User: The target is the pyocin activator protein PrtN, from unclassified Planctomycetota.

Target sequence: MSSNSEVKSIGIIKDLAELPLGAIISEDALAKIFDRHQVSVKRAVERKELPPSVRLFGEPVWTAGTLIAHLEKRLRVAADEQTKLEKRIGELTA

Starting antibody Fv, with heavy (H:) and light (L:) chains each numbered sequentially: VH: QVQLKESGPGLVAPSQSLSITCTVSGFSLTSYNVHWVRQPPGKGLEWLGVILKSGNTFYNSALMSRLSINRDNSKSQVFLKLNSLQTDDTAIYYCARMSFSLPVTLDYWGQGTLVTVSA VL: DIQMTQSPASLSASVGETVTITCRASENILANLAWYQHKQGKSPQLLVYNARSLAEGVPSRFSGSGSGTQFSLKINSLQPEDFGSYYCQHVSYKSMTFGGGTKLEIK

The predicted pose of the binder on its target:
């Protein structure tokens, strides 16, 4: 679990939040946003880290809101895993 | 540099077929979608259809029985065919390239070619 | 298919005035709406995308607003170069729809 990965996700969420939640984001546009934060869209697709897309003239697209919700869910899952680890450490040192 | 140029017949009689060629340069037809849009005199823009980089097509539902779009990738040409012409098919016809960067838009257009349908 | 109803069809205004053009979608399109300017003898030019985002190089006197089914383009402090036609546009997965257009004439 990398805090660097969490920082990059927060940065991407902030950039997406400049757009209306219904804004249409193409794969090319998402790649530009990801590149600002040194994240690969190709790698994210390979790891199934993106929410489902719909097709717009054969191209995968998302809404800004769908992308934000997905990234926030991933951050929440990471935070929950950290909380579980801290609880186990506290039990061992108590 | 990206360019698109339409070439059409100018004047066509009713009931005949219209054929327009869009010649492109500066990009590959296997990498970009190309749309057709027309503007009748004194009226607004009307989308006609698209040929995708895959070669698949979509058409305006009001025209799809009369309309076909094809291409020749090796000649960098896209073809519009409209059958059973009527006088209200008189318009300036444009081809345009679609960008899927932010924003999603028709980023390059041809200058247009006027087609007049008259007896 | 989604229909775009644009109003007014034509509009006359003086330099320095503020004008507003509206576009209504037949169903909820969220923020998936663009505005184009089309001047005689030129190709259409993008002004606004995703309902309210200004395209690169567009003066800040242009602004877009709205979501769902109701959208507006506002032009503050109208300039002589702003005359021409304006179109809203929506793109779906298999089709593209333009509004009927607004012809803006500068007095």
């Amino acid at each position: 679990m990398s805090s660097n990965s969490e920082v990059k996700s927060i940065g991407i969420i902030k950039d997406l939040a400049e757009l209306p939640l219904g804004a249409i984001i193409s794969e090319d546009a998402l790649a530009k946003i990801f590149d600002r934060h040194q994240v690969s869209v190709k790698r994210a697709v390979e790891r199934k880290e993106l929410p489902p897309s719909v097709r717009l003239f054969g191209e995968p697209v998302w809404t800004a809101g769908t992308l934000i919700a997905h990234l926030e869910k991933r951050l929440r899952v990471a935070a929950d895993e950290q909380t579980k680890l801290e609880k186990r450490i506290g039990e061992l040192t108590a | 540099q990206v360019q698109l140029k339409e070439s059409g017949p100018g004047l066509v009689a009713p009931s005949q077929s219209l054929s327009i060629t869009c010649t492109v340069s500066g990009f590959s037809l296997t990498s970009y979608n190309v749309h057709w849009v027309r503007q009748p005199p004194g009226k607004g823009l009307e989308w006609l259809g698209v040929i995708l980089k895959s070669g698949n097509t979509f058409y305006n539902s009001a025209l799809m029985s009369r309309l076909s779009i094809n291409r020749d990738n090796s000649k960098s040409q896209v073809f519009l065919k409209l059958n059973s012409l009527q006088t209200d098919d008189t318009a300036i016809y444009y081809c345009a390239r679609m960008s899927f960067s932010l924003p999603v838009t028709l980023d390059y257009w041809g200058q247009g070619t006027l087609v007049t349908v008259s007896a | 298919d989604i229909q775009m109803t644009q109003s007014p069809a034509s509009l006359s205004a003086s330099v320095g005035e503020t004008v507003t053009i509206t576009c209504r979608a037949s169903e909820n399109i969220l923020a998936n709406l663009a505005w184009y300017q089309h001047k005689q003898g030129k190709s259409p030019q993008l002004l606004v995308y995703n309902a309210r985002s200004l395209a690169e190089g567009v003066p800040s006197r242009f602004s877009g607003s709205g979501s769902g089914t109701q959208f507006s383009l506002k032009i503050n402090s109208l300039q002589p170069e702003d005359f021409g036609s304006y179109y809203c546009q929506h793109v779906s997965y298999k089709s593209m729809t333009f509004g009927g257009g607004t012809k803006l004439e500068i007095k």

Model: Every effect described rests on a computer model's assessment of the interface, so structures and outcomes alike are predicted, not measured.

User: The first trial puts isoleucine in place of H:Phe58, tryptophan in place of H:Phe100, histidine in place of H:Leu102 and phenylalanine in place of L:Tyr93. Is this predicted to be a stronger binder or a weaker one?

Model: Neither; predicted binding is about equivalent, so the starting design remains the reference. H:Ile58 still packs against target Phe57, and H:Trp100 keeps the backbone hydrogen bond to Ser26. H:His102 gives up Ala29, while L:Phe93 trades a backbone bond with Phe57 for packing on Val54 and Leu56. Gains and losses may cancel.

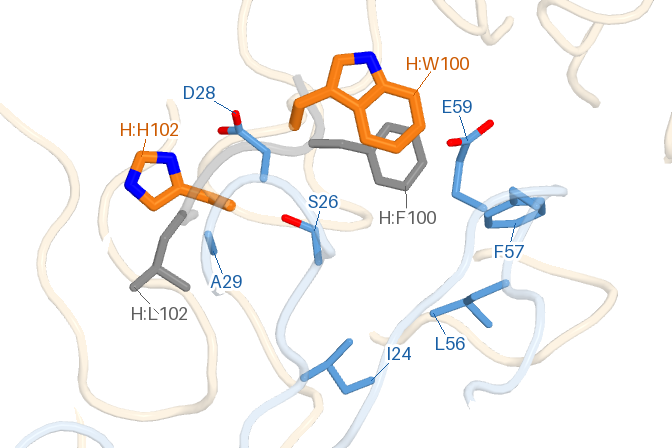
Tryptophan in place of H:Phe100 and histidine in place of H:Leu102 near Ser26, Ala29 and Glu59, with old side chains gray, new ones orange and target residues blue. Each close-up shows one of several predicted models, with close polar atoms joined by dashes; the text follows the consensus of the predictions, so the two can differ.

User: Will tryptophan in place of H:Leu52, glutamine in place of H:Leu102, asparagine in place of L:Ala31 and phenylalanine in place of L:Tyr93 make predicted binding worse?

Model: Yes, it is predicted to be worse, with no reliable placement on the target. H:Leu52 in CDR-H2 lies against Phe57, where tryptophan might be too bulky, but the other mutations could also contribute.

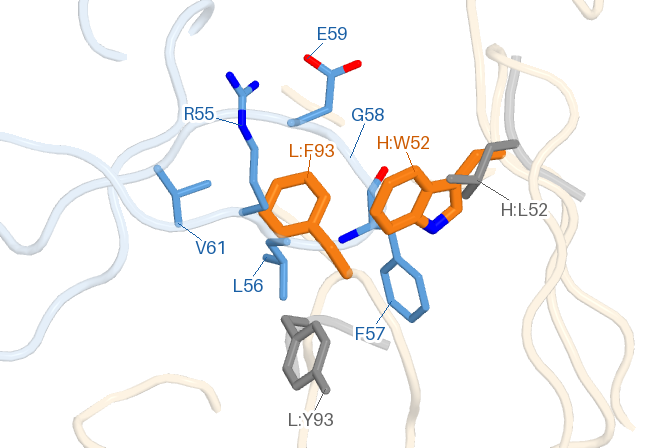
Phenylalanine in place of L:Tyr93 and tryptophan in place of H:Leu52, overlaid on the reference pose near Phe57.

User: With aspartate in place of L:Tyr93 and asparagine in place of L:Lys94, is it predicted to bind more tightly?

Model: Yes, predicted binding is tighter, and this becomes the reference. In CDR-L3, L:Asp93 loses the tyrosine's backbone bond with Phe57. However, L:Asn94 packs against Phe57 and hydrogen-bonds to its backbone, where lysine only grazed it. A short amide may suit this target loop better than a long, charged side chain.

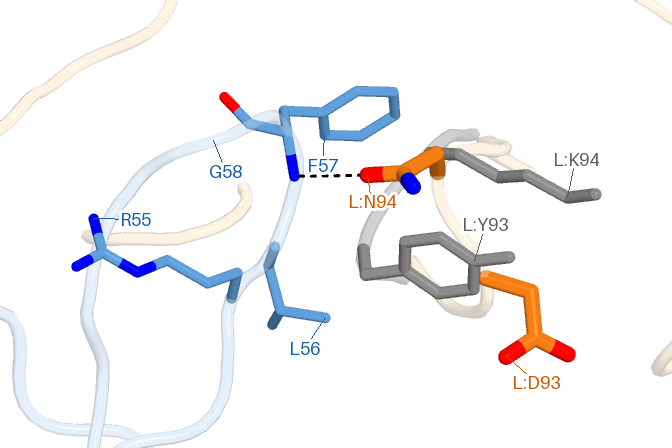
Asparagine in place of L:Lys94 and aspartate in place of L:Tyr93, beside Arg55 through Gly58.

User: Is modelled binding better with glycine in place of H:Val104, isoleucine in place of L:Asn32 and tyrosine in place of L:Asn50, or not?

Model: Better, yes, by a large predicted margin, giving a new reference. The pose shifts. L:Ile32 in CDR-L1 reaches Leu56 as well as Ile24, and L:Tyr50 in CDR-L2 packs on Ile24, giving up asparagine's backbone bond there and its Ala23 contact. In CDR-H3, position 104 releases Leu56, H:Pro103 moves onto Leu56 and Glu59, and H:Ser101 meets Asp28. Covering nonpolar strand residues with hydrophobic side chains plausibly helps, though the mutations share the credit.

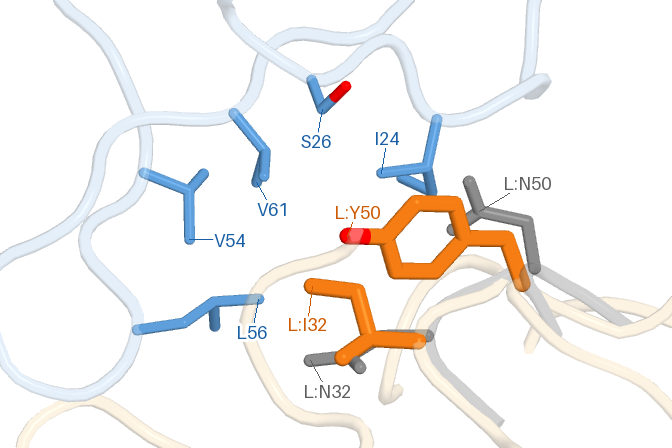
Tyrosine in place of L:Asn50 and isoleucine in place of L:Asn32 near Ile24 and Leu56, with the old binder overlaid on the new pose.

User: Gain, loss or no change from proline in place of both H:Val50 and L:Tyr50, tyrosine in place of H:Phe100 and valine in place of L:Leu30?

Model: A large predicted loss. H:Pro50 still touches Phe57, but the pose moves, L:Pro50 sits on Ala23 instead of Ile24, and L:Ile32 loses Leu56. Uncovering that hydrophobic patch is a likely cost.

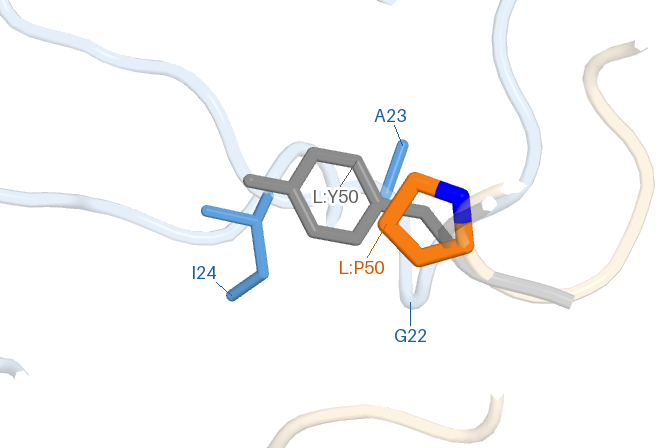
Proline in place of L:Tyr50 near Ala23 and Ile24, with the old binder overlaid on the new pose.

User: Which describes leucine in place of H:Phe100 plus valine in place of L:Leu30 in the prediction: stronger than the reference, or weaker?

Model: Much weaker, by prediction. Both original residues make only glancing contacts. H:Leu100 brushes Glu59 instead of Asp28, L:Val30 no longer reaches Val54 or Thr63, and neighboring L:Ala31 slips off Ile24. L:Val30 also appeared in the previous trial, making it a suspect, but these small changes hardly explain so large a drop.

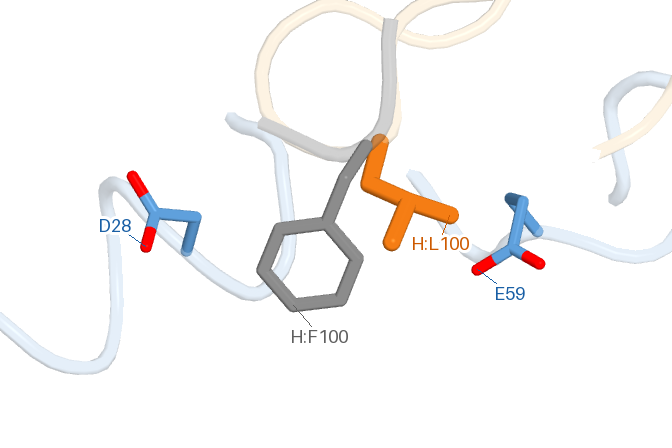
Leucine in place of H:Phe100, near Asp28 and Glu59.

User: Is leucine in place of both H:His35 and H:Ser101 expected to hurt binding?

Model: Yes, severely, the prediction says. H:Leu35 retains the Phe57 contact, but H:Leu101 loses serine's backbone bond to Ser26 and its contact with Asp28. The salt bridge from H:Lys53 to Glu59 also disappears. That polar spot may be poorly suited to a larger, greasy side chain.

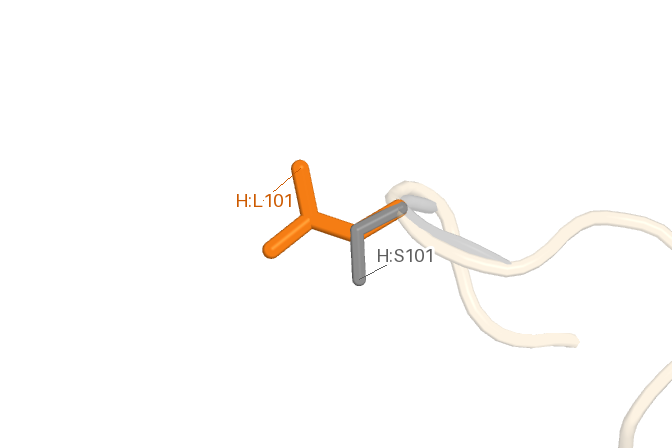
Leucine in place of H:Ser101, with the old binder overlaid on the new pose and no target residue close enough to draw.

User: Is it expected to bind more tightly with aspartate in place of both H:Asn33 and H:Ser54, threonine in place of H:Val50 and asparagine in place of H:Leu102?

Model: Yes, tighter in the prediction, and all four mutations enter the reference. H:Thr50 packs on Phe57 as valine did, H:Asp33 loses a hydrogen bond to the Phe57 backbone, H:Asp54 stays off the target, and H:Asn102 just reaches Ser26. The gain may be indirect: unchanged H:Ser101 now hydrogen-bonds to Asp28, a natural partner for a hydroxyl.

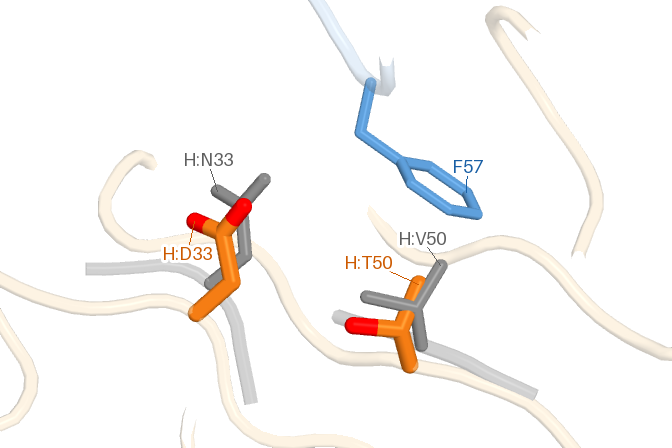
Threonine in place of H:Val50 and aspartate in place of H:Asn33, beside Phe57.

User: Is computed binding better or not with tryptophan in place of H:Phe58, aspartate in place of L:Leu30, threonine in place of L:Ala31 and proline in place of L:Ser92?

Model: Not; it is predicted to be far worse. H:Trp58 keeps Phe57, but L:Asp30 and L:Thr31 both leave Ile24. By now the backbones of L:Ser92 and L:Asp93 in the reference bond with Phe57, and the latter also with Arg55. The L:Ser92 and Arg55 bonds vanish here, perhaps because proline lacks an amide hydrogen and constrains the loop.

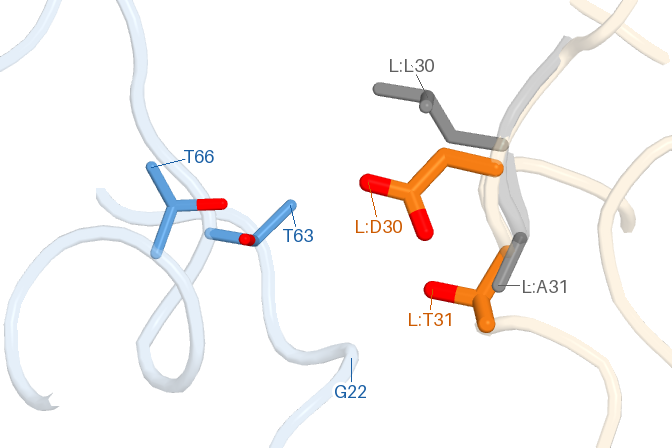
Threonine in place of L:Ala31 and aspartate in place of L:Leu30 near Gly22 and Thr63, with the old binder overlaid on the new pose.

User: Gain, loss or no change from glycine in place of H:Ser101, arginine in place of H:Gly104 and valine in place of L:Ile32?

Model: A steep predicted loss. L:Val32 holds Ile24 and Leu56, and H:Arg104 even adds packing on Leu56 and Glu59 and a bond to the Leu56 backbone. But H:Gly101 loses the bonds to Ser26 and Asp28, and H:Phe100 and H:Pro103 lose their packing. The new contacts apparently cannot make up for a disturbed CDR-H3.

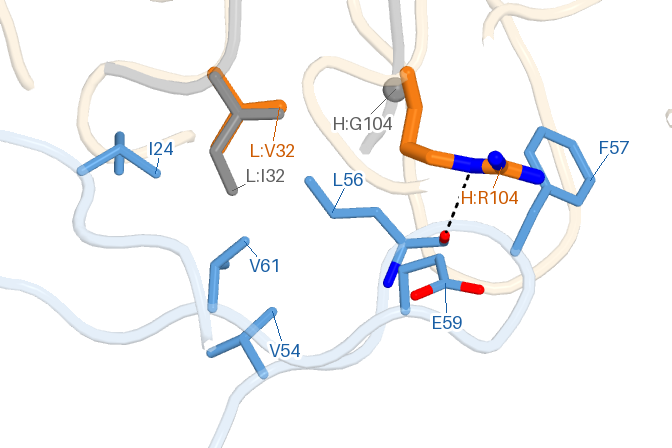
Valine in place of L:Ile32 and arginine in place of H:Gly104, near Ile24, Leu56 and Glu59.

User: Is predicted binding stronger or weaker with valine in place of H:His35, isoleucine in place of H:Gly104 and tryptophan in place of L:Asn94?

Model: Far weaker in the model, which finds no dependable pose. In the reference, H:His35 packs on Phe57, L:Asn94 now only skims it, and H:Gly104 lies just beside Leu56. Added bulk could crowd these sites, though that is conjecture.

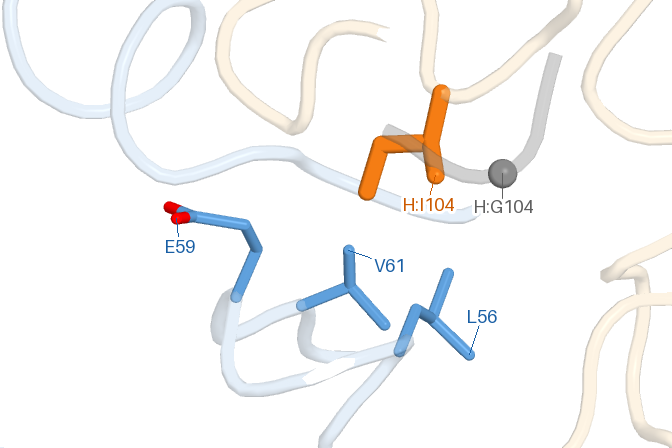
Isoleucine in place of H:Gly104, overlaid on the reference pose near Leu56, Glu59 and Val61.

User: Is it expected to bind worse with tyrosine in place of H:Asn102 and phenylalanine in place of L:Tyr50?

Model: Yes, much worse by prediction, and its position on the target is uncertain. Phenylalanine retains the ring that covers Ile24, so the big new side chain near Ser26 seems the likelier problem. A role for the missing L:Tyr50 hydroxyl cannot be excluded.

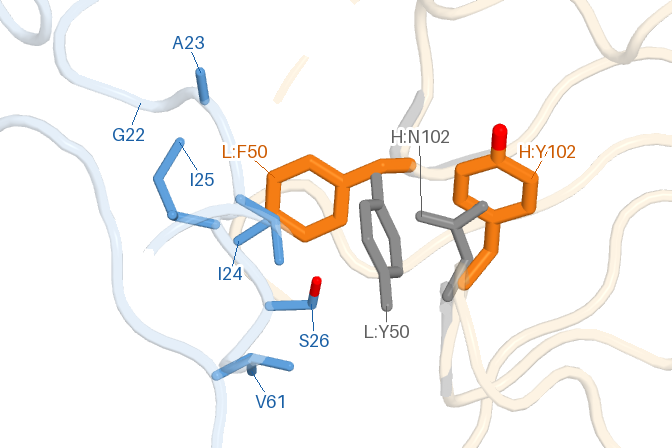
Phenylalanine in place of L:Tyr50 and tyrosine in place of H:Asn102, overlaid on the reference pose near Ile24 and Ser26.

User: Does isoleucine in place of H:Leu52, with proline in place of both H:Ser101 and L:Ile32, tighten modelled binding?

Model: No; predicted binding is far weaker. H:Ile52 keeps Phe57, but H:Pro101 forfeits the Ser26 and Asp28 bonds, and L:Pro32 holds Ile24 without Leu56. CDR-L3 also loses backbone bonds. The prolines may distort their loops, and new bonds from L:Tyr50 and L:Asn94 seem not to compensate.

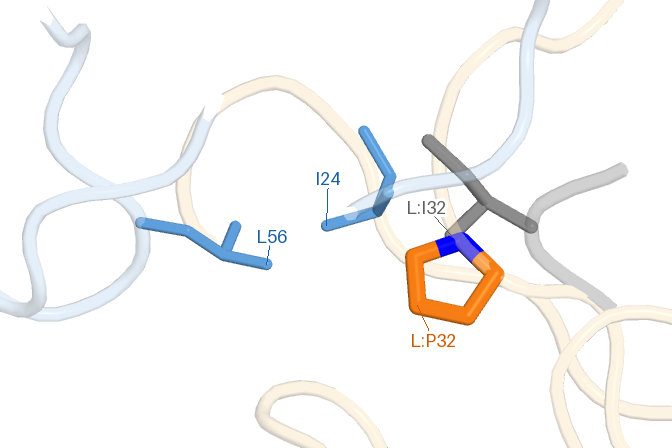
Proline in place of L:Ile32 near Ile24 and Leu56, with the old binder overlaid on the new pose.

User: Is predicted binding better after glutamine in place of H:Ser101 and leucine in place of H:Pro103?

Model: No, it is expected to be far worse, and no convincing pose emerges. Glutamine is polar but may be too long to reproduce serine's fit at Ser26 and Asp28. Replacing H:Pro103, which rests on Glu59, could also loosen the loop.

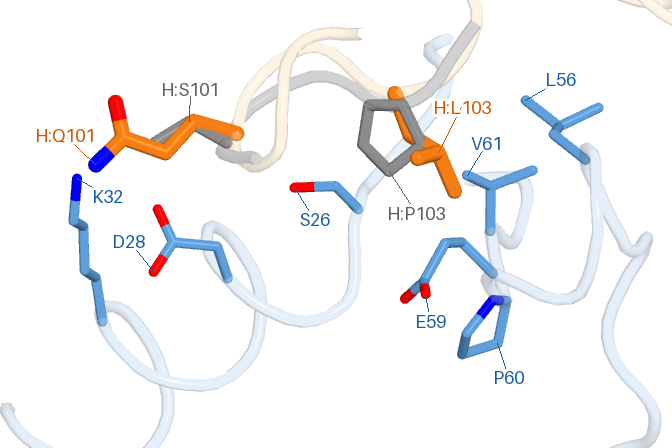
Leucine in place of H:Pro103 and glutamine in place of H:Ser101, overlaid on the reference pose near Ser26, Asp28 and Glu59.

User: Gain, loss or no change from proline in place of L:Ala31 and aspartate in place of L:Tyr50?

Model: A major predicted loss, without a trustworthy pose. Both original residues pack on Ile24. A carboxylate is a poor partner for that nonpolar side chain, and proline may reshape CDR-L1.

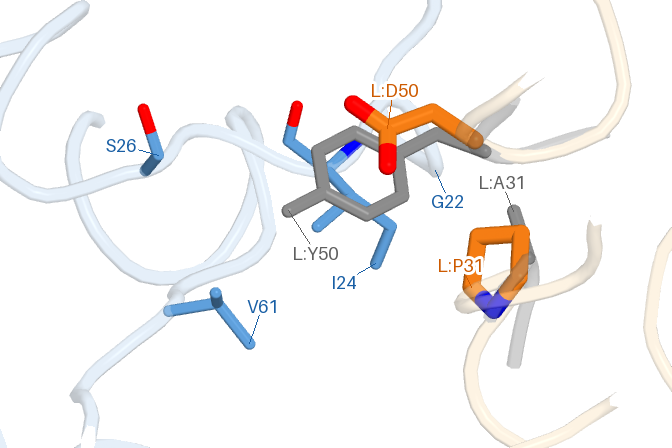
Aspartate in place of L:Tyr50 and proline in place of L:Ala31, overlaid on the reference pose near Ile24.

User: Is the variant with isoleucine in place of H:Phe58 and asparagine in place of H:Phe100 predicted to be stronger or weaker?

Model: Neither; it is modelled as about equivalent, and the reference stays. H:Ile58 again packs on Phe57, while H:Asn100 drops the Asp28 contact. Neither ring appears essential, which adds to the suspicion that L:Val30 contributed to the earlier losses.

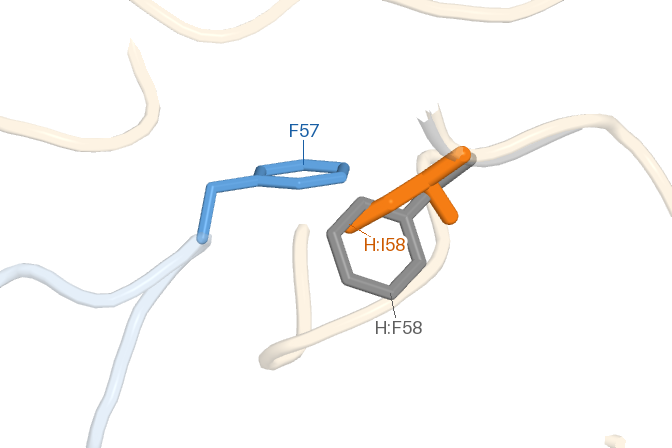
Isoleucine in place of H:Phe58, beside Phe57.

User: Are leucine in place of L:Val91 and isoleucine in place of L:Ser95 expected to make it bind worse?

Model: Yes, predicted binding falls sharply, and the complex is poorly defined. L:Val91 fits against Leu56 and Phe57, and L:Ser95 lightly touches Phe57. Both replacements are larger, so the space there may already be full.

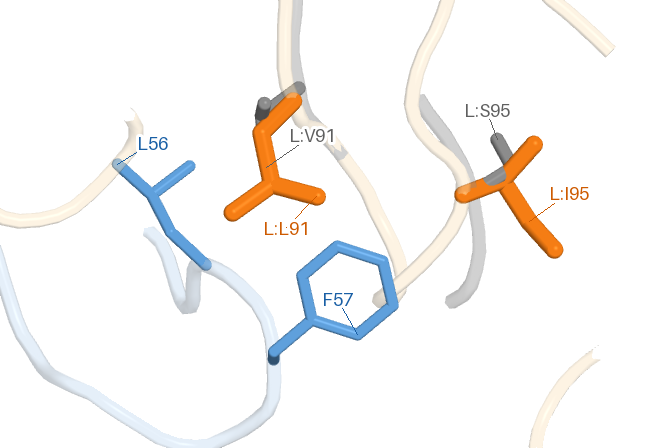
Leucine in place of L:Val91 and isoleucine in place of L:Ser95, overlaid on the reference pose near Leu56 and Phe57.

User: Is it predicted to bind more tightly with serine in place of H:Lys53, glutamate in place of L:Asp93 and tyrosine in place of L:Asn94?

Model: No, predicted binding is essentially unchanged, so the reference stands. The Glu59 salt bridge goes, as does the L:Ser92 backbone bond. L:Glu93 keeps Arg55 packing and a backbone bond with Phe57, but loses aspartate's other bonds to Arg55, Phe57 and Gly58. New packing of L:Tyr94 on Phe57 may offset these losses.

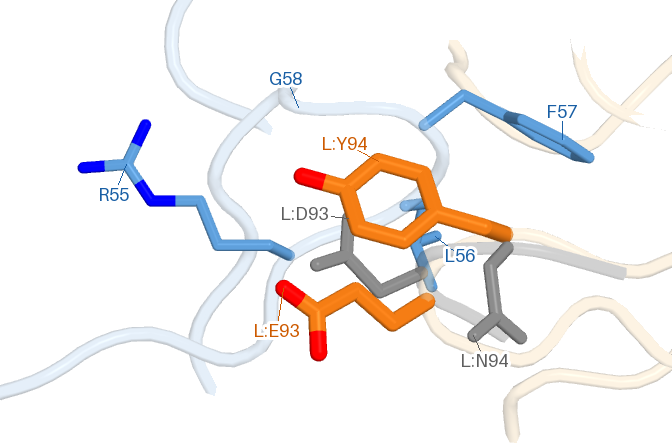
Glutamate in place of L:Asp93 and tyrosine in place of L:Asn94, beside Arg55 through Gly58.

User: Which design is best overall, and what does this target want?

Model: The best combines the mutations of the third, fourth and eighth trials. It has a confidently modelled interface and far better predicted binding than the start.

Final sequence: VH: QVQLKESGPGLVAPSQSLSITCTVSGFSLTSYDVHWVRQPPGKGLEWLGTILKDGNTFYNSALMSRLSINRDNSKSQVFLKLNSLQTDDTAIYYCARMSFSNPGTLDYWGQGTLVTVSA VL: DIQMTQSPASLSASVGETVTITCRASENILAILAWYQHKQGKSPQLLVYYARSLAEGVPSRFSGSGSGTQFSLKINSLQPEDFGSYYCQHVSDNSMTFGGGTKLEIK

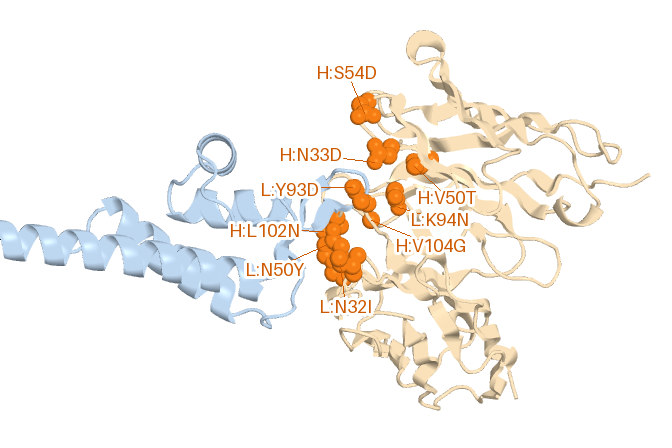
The whole final complex, with the target pale blue, the binder pale orange and side chains that differ from the start as orange spheres.

The predictions favor enclosing target Phe57 with H:His35, H:Trp47, H:Thr50, H:Leu52, H:Phe58, H:Met98 and L:Val91, while L:Ser92 and L:Asp93 bond to the nearby target backbone. For Ile24 and Leu56 they favor hydrophobic cover from L:Ala31, L:Ile32 and L:Tyr50. At Ser26 and Asp28 they favor the small, polar H:Ser101, as every variant replacing it fared far worse.

There appears to be latitude at H:Phe58, H:Phe100 and L:Asn94, and the H:Lys53 salt bridge can be traded away. Since mutations always came in groups, individual roles remain inferences. With that caveat, the predictions favor keeping L:Leu30, avoiding new prolines in the contact loops and charge against Ile24, and adding no bulk at H:Gly104 or L:Val91.